Client: The target is the CRISPR system Cms protein Csm2, from Campylobacterales.

Target sequence: MKNFDPDFKNTKKLANLFGEEAKRVANLLNDGGFRPDISTTQFRQFYEKILELNDKAQGLNKEEFDVKILPFVKLLNSKVQYSFSRRNCKENFVDMMKKSIDKVESGIELQNFKYFLEAIIGYMPKK

Starting minibinder: MSKEEKKELMREYLREVEEYLREEHPELYDPEASSEPLSEEERKALLENLEEAKEIVRRYFRRQ

A model of the two together, with the target as the first chain:
């Protein structure tokens, strides 16, 4: 996924991240509607995992986040790689998720990653 | 917290990380848990990701 480098911490970049960048990513993942990188159903399953982790992260200080939440955010890469090897997603989704997960090191970044995924869903084709 | 208490707490968090992966990928422990068994590449990737997650926990406790 060319030029994808999310910043979940810099508040000056969030409007573009949740707007034009999320729209661009949704379009790349949907491949113009012909051969999507991932189904909307499968994408929502990954979103639900991030939502659950974000809910558990609420009220935790930095130390608690680092040991109770962050390992499981990183472990989501296992589910992404497994989904790819089983042909449930393609390279653009894998790259987007890996780069995004690599950028999450704090509760704020996790929350903004969750909002980014929500924005992408909002730009995806409706059923 | 004593050194022994810290070590036991670390083991608890490491067990939680491993249990999570076991629940998400039961085929690591039971080849019959999935209709398509893990390839060697899939197994290696899952175990590498597990060790990366465990290293986050270990790094935290090394700093304490």
């Amino acid at each position: 996924m060319k030029n994808f480098d999310p910043d979940f911490k810099n508040t000056k970049k969030l409007a573009n991240l949740f707007g034009e960048e999320a729209k661009r990513v949704a379009n790349l993942l949907n491949d113009g509607g012909f051969r999507p990188d991932i189904s909307t159903t499968q994408f929502r399953q990954f979103y639900e995992k991030i939502l659950e982790l974000n809910d558990k992260a609420q009220g935790l200080n930095k130390e608690e986040f680092d040991v109770k939440i962050l390992p499981f955010v990183k472990l989501l890469n296992s589910k992404v790689q497994y989904s790819f090897s089983r042909r449930n997603c393609k390279e653009n989704f894998v790259d987007m998720m890996k780069k995004s997960i690599d950028k999450v090191e704090s509760g704020i970044e996790l929350q903004n990653f969750k909002y980014f995924l929500e924005a992408i869903i909002g730009y995806m084709p409706k059923k | 917290m004593s050194k022994e208490e810290k070590k036991e707490l670390m083991r608890e968090y490491l067990r939680e990380v491993e249990e999570y992966l076991r629940e998400e990928h039961p085929e690591l422990y039971d080849p019959e848990a999935s209709s398509e068994p893990l390839s060697e590449e899939e197994r290696k990737a899952l175990l590498e990701n597990l060790e990366e997650a465990k290293e986050i926990v270990r790094r935290y406790f090394r700093r304490q």

Consultant: Every structure and outcome here is a computational prediction, not a laboratory measurement.

Client: Give me a call on the binder replacement L50F: keep, cut, or indifferent?

Consultant: Cut; predicted binding worsens sharply. In the binder's second helix, both leucine and phenylalanine only graze target L75. Elsewhere, a salt bridge to target K49 and hydrogen bonds to target Q81 and R86 disappear, so the bulkier ring may shift the binder. The starting design remains the reference, the best so far, on which each candidate is built.

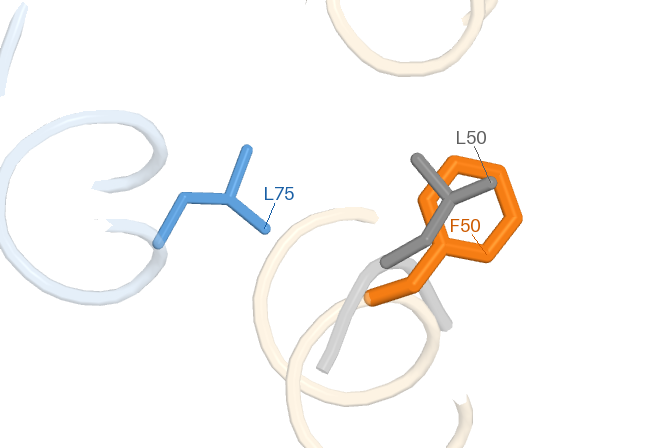
Binder L50F beside target L75, with the old side chain gray, the new one orange and target residues blue. Only one of the repeated predictions is pictured each time, with dashes for its possible hydrogen bonds; the discussion ignores those that don't recur across predictions.

Client: Do E24S and L38Q together reduce the binder's affinity?

Consultant: Yes, predicted affinity falls steeply. In the reference, first-helix E24 forms a salt bridge with target K49, and loop residue L38 rests against target Y82. The candidate has no reliably placed complex. Losing the charge, the hydrophobic contact or both could be responsible.

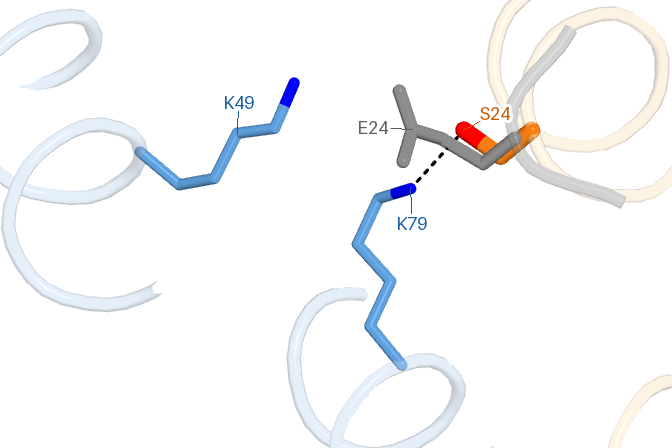
Binder E24S with target K49 and K79.

Client: Does Y13L with E27D give the target a stronger partner than the reference?

Consultant: No, a weaker one is predicted. First-helix Y13 touches target V67 and K68, whereas leucine reaches only V67. In the binder's loop, D27 preserves the hydrogen bond and packing with target Y82 and adds a salt bridge to target R86, but binder P37 loses its backbone hydrogen bond there. The losses may outweigh the new bridge.

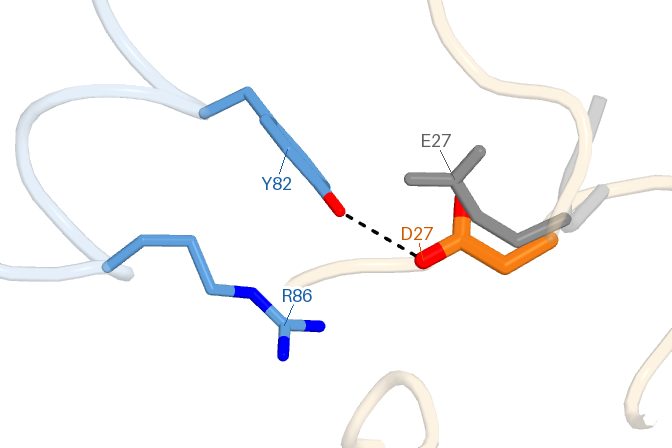
Binder E27D with target Y82 and R86.

Client: So if I introduce L46I, does binding go down?

Consultant: No, predicted binding goes up substantially. This second-helix residue trades packing against target S78 for a glancing contact with target Y82. Meanwhile, binder E24 gains packing and a backbone hydrogen bond with target K79, and binder H25 hydrogen bonds to target S78, although binder E27 loses its hydrogen bond to target Y82. Isoleucine branches nearer the backbone, which may let these neighbors settle better. This becomes the reference.

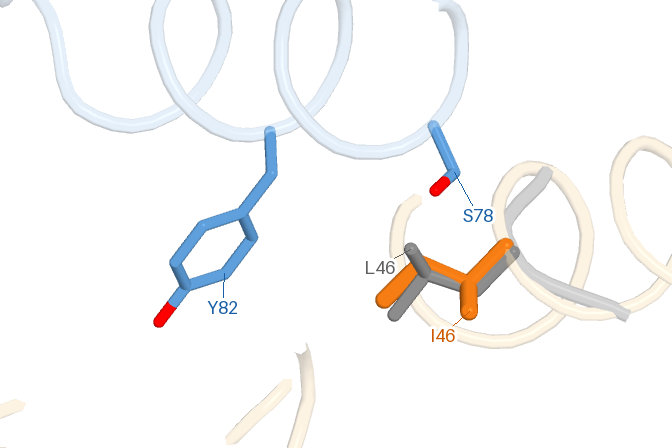
Binder L46I with target S78 and Y82.

Client: Your call on E24K plus H25R: keep, cut, or indifferent?

Consultant: Cut; modelled binding is much worse. Binder E24 normally engages target K49 and K79, while H25, in the binder's loop, contacts target S78, K79 and Y82. No dependable arrangement emerges for the candidate. Adding positive charges beside target lysines plausibly causes repulsion.

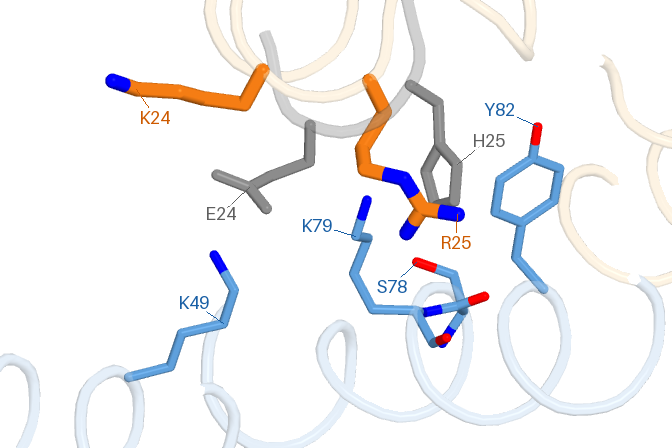
Binder E24K and H25R laid onto the reference pose, with target K49, S78, K79 and Y82.

Client: Do A53V and R63E reduce affinity?

Consultant: Yes, a large decrease is predicted. Both sit in the second helix. Valine retains alanine's contacts with target P71 and L75 and adds target K74, but may crowd a close fit. R63E removes a salt bridge to target D66, leaving no stable contact. Either replacement could account for the decline.

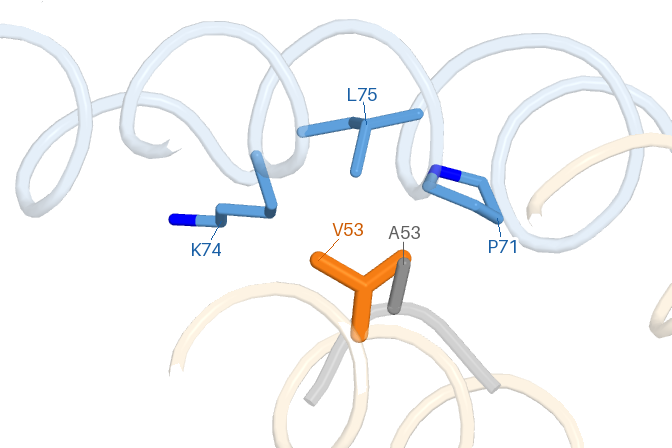
Binder A53V with target P71, K74 and L75.

Client: Would E42D with I56V make a stronger partner?

Consultant: Yes, a stronger one is predicted. Both shorten second-helix side chains. Binder D42 still touches and hydrogen bonds to target S85 but gives up the salt bridge to target R86. Valine, like isoleucine, sits against target L70, P71 and K74. Binder V17, Y20 and L21 gain packing against target L75, K79 and S78 respectively, while binder H25 loses hold of target S78. The smaller residues may let the first helix seat more closely. Both enter the reference, with their separate contributions unknown.

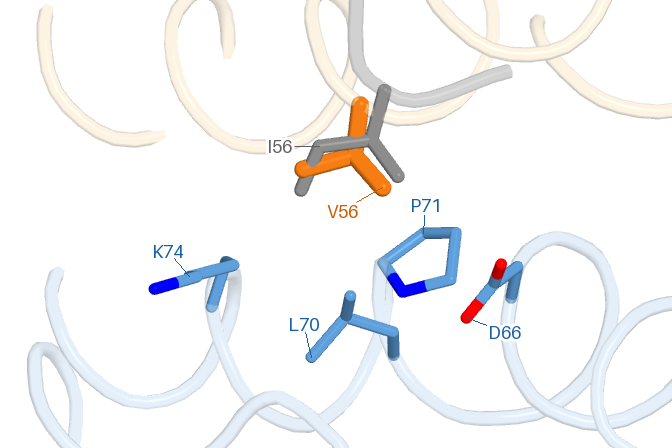
Binder I56V with target D66, L70, P71 and K74.

Client: If I introduce H25Y and Y60A, does binding go down?

Consultant: No, it is predicted to hold steady. Tyrosine at binder position 25 keeps the contact with target Y82 and adds packing and a hydrogen bond with target K79. Late in the second helix, Y60A exchanges contacts with target E63 and V67 for one with target D66. Gains and losses may cancel, and the reference stays.

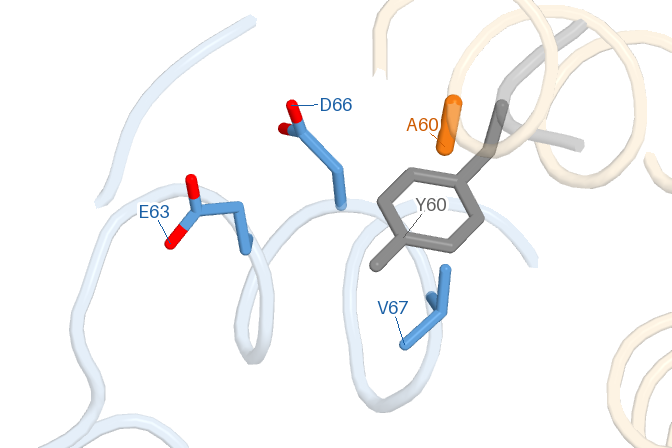
Binder Y60A with target E63, D66 and V67.

Client: Keep, cut, or indifferent on A45K?

Consultant: Indifferent; computed binding is flat. Alanine and lysine at this second-helix position both lean against target Q81, and the added charge finds no salt bridge. Binder N49 gains a hydrogen bond to the backbone of target N77, without evident benefit. The reference is unchanged.

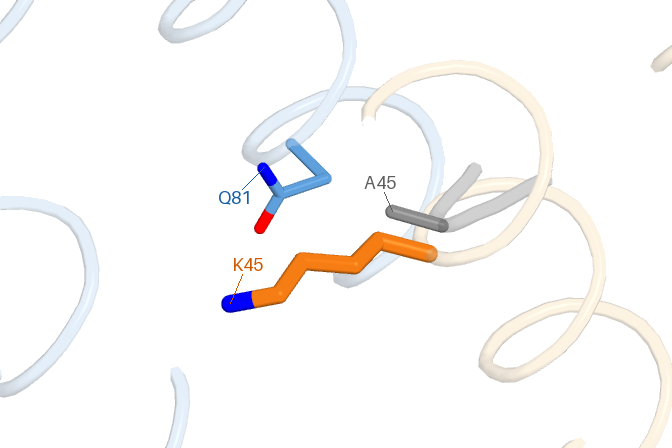
Binder A45K with target Q81.

Client: Does V17Y with E24N reduce affinity?

Consultant: Yes, expected affinity drops greatly. First-helix V17 nestles against target F72 and L75, and binder E24 now forms salt bridges with target K49 and K79. The candidate cannot be placed with confidence. Tyrosine may be too large for that patch, and neutral asparagine cannot supply the charge pairing.

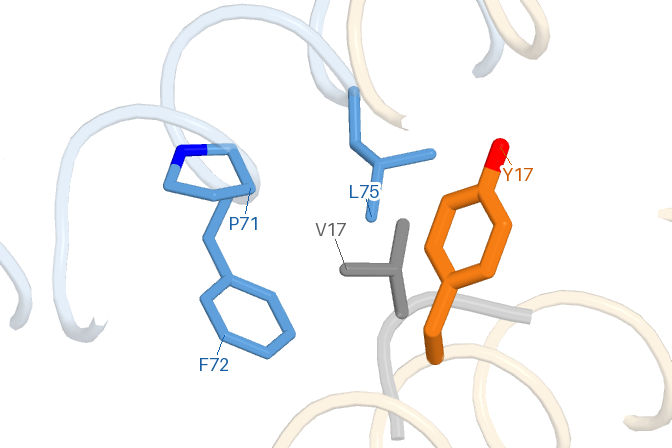
Binder V17Y with target P71, F72 and L75.

Client: Does A53I give the target a stronger partner?

Consultant: No, a far weaker one is predicted. Binder A53 lies against target K74 and L75, and with isoleucine the binding geometry becomes uncertain. Together with the earlier candidate containing A53V, this single replacement suggests that the helices approach too closely here for a branched side chain.

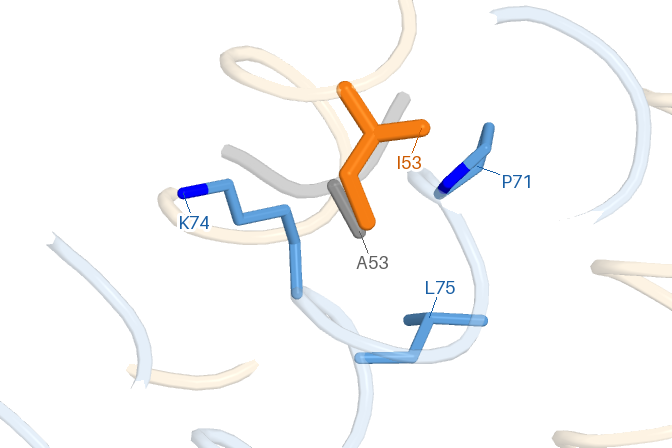
Binder A53I with target P71, K74 and L75.

Client: So if I combine L21F and A45K, does binding go down?

Consultant: No, modelled binding goes up. First-helix F21 keeps leucine's contacts with target L75 and S78, and binder K45 keeps alanine's with target Q81. Binder E24 regains its backbone hydrogen bond with target K79, and binder H25 re-engages target S78, though some packing by binder V17 and Y20 is lost. Since A45K alone is neutral, the aromatic ring probably drives the gain, perhaps by filling the space better. Both replacements join the reference.

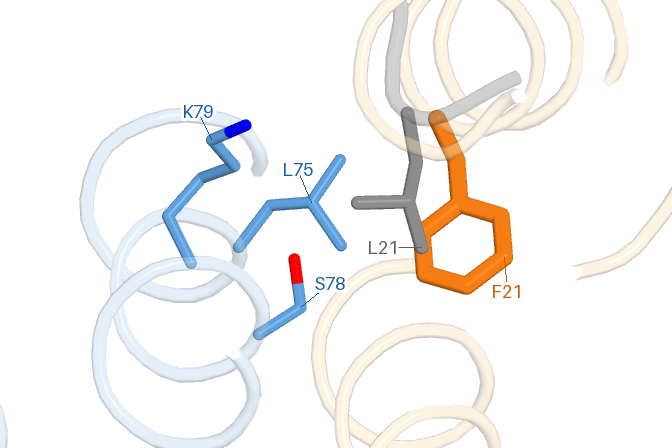
Binder L21F with target L75, S78 and K79.

Client: What is the call on H25Y with N49G: keep, cut, or indifferent?

Consultant: Indifferent; predicted binding is level, so the reference stands. Binder Y25 hydrogen bonds to the backbone of target K79, where histidine bonds to target S78. Second-helix N49 rests against target N77 and S78, while glycine only brushes the surface. Binder E24 loses its salt bridge to target K49, but binder E27 gains one to target R86, possibly compensating.

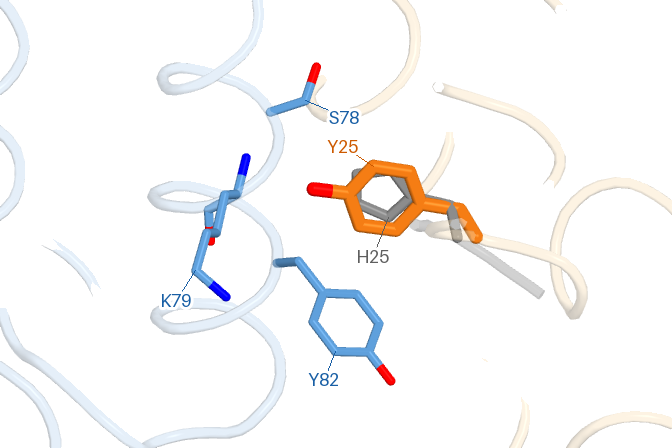
Binder H25Y with target S78, K79 and Y82.

Client: Do N49G and Y60A reduce affinity?

Consultant: No, computed affinity seems steady. Binder N49's packing against target N77 and S78, and binder Y60's against target E63, D66 and V67, give way to faint contacts. New packing of binder V17 against target P71 and L75, plus a backbone hydrogen bond from binder I46 to target S78, may offset that. Neither replacement is carried forward.

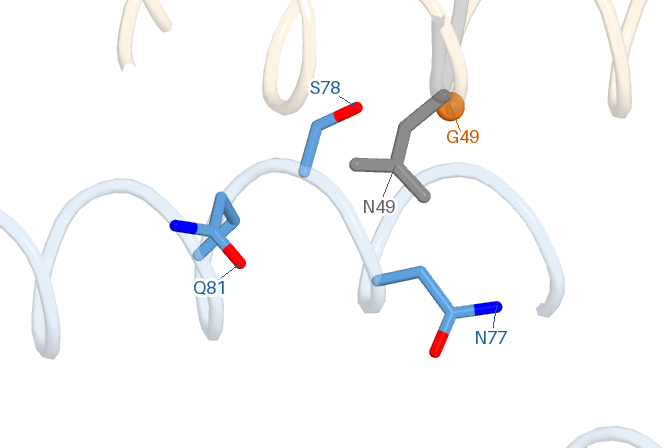
Binder N49G with target N77, S78 and Q81.

Client: Would H25Y with A33L make a stronger partner than the reference?

Consultant: No, an equivalent one is predicted. Binder loop position 33 has no lasting target contact with either side chain. H25Y again moves a hydrogen bond from target S78 to the backbone of target K79. Binder E24 loses its salt bridges, while binder E27 gains polar contacts with target Y82 and R86, apparently an even trade. The reference stays.

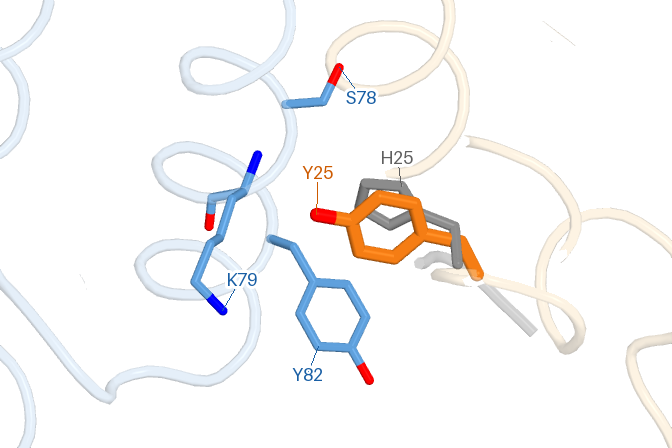
Binder H25Y with target S78, K79 and Y82.

Client: If I introduce M10E, does binding go down?

Consultant: No, it holds steady in the prediction. Neither methionine nor glutamate at this first-helix position makes a persistent target contact, which probably explains the tolerance for a new charge. The replacement is not kept.

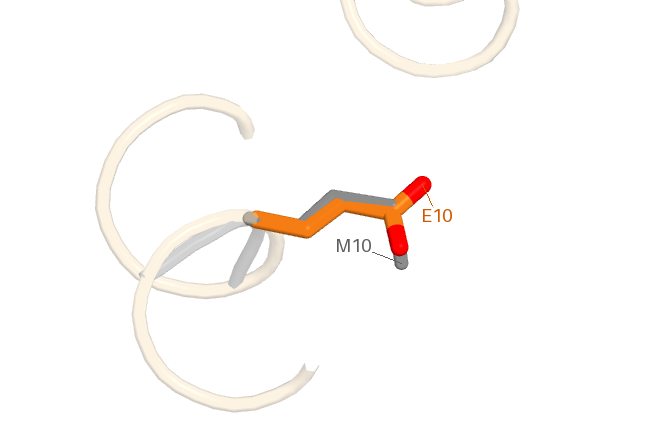
Binder M10E, with no target residue close enough to be drawn.

Client: Which design is best overall?

Consultant: The one carrying L21F, E42D, A45K, L46I and I56V. It has a confidently modelled interface and is predicted to bind far better than the start.

Final sequence: MSKEEKKELMREYLREVEEYFREEHPELYDPEASSEPLSEEDRKKILENLEEAKEVVRRYFRRQ

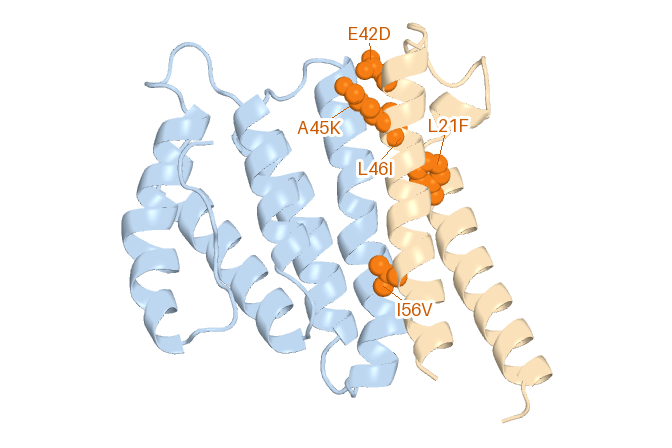
The final complex, with the target pale blue, the binder pale orange and side chains that differ from the start as orange spheres.

Client: What does this target want from a binder?

Consultant: The predictions favor closely fitted hydrophobic side chains over target L70, P71, F72 and L75. On the binder, that means aromatics at 20 and 21, valines at 17, 56 and 57, leucine at 50 and a small alanine at 53. Isoleucine is preferred to leucine at binder 46, beside target Q81 and Y82.

Around that core, they favor an acidic binder E24 facing target K49 and K79, although every replacement there comes paired with another, and some equivalent candidates lose its salt bridges. Binder H25, E27 and L38 cover target Y82, while binder E36 pairs with target R86 and binder D42 hydrogen bonds to target S85.

They disfavor extra bulk at binder 50 and 53 and, less certainly, a large ring at 17 or a neutral or positive residue at 24. Binder positions 10, 25, 33, 45, 49 and 60 look more forgiving, apart from the candidate with arginine at 25.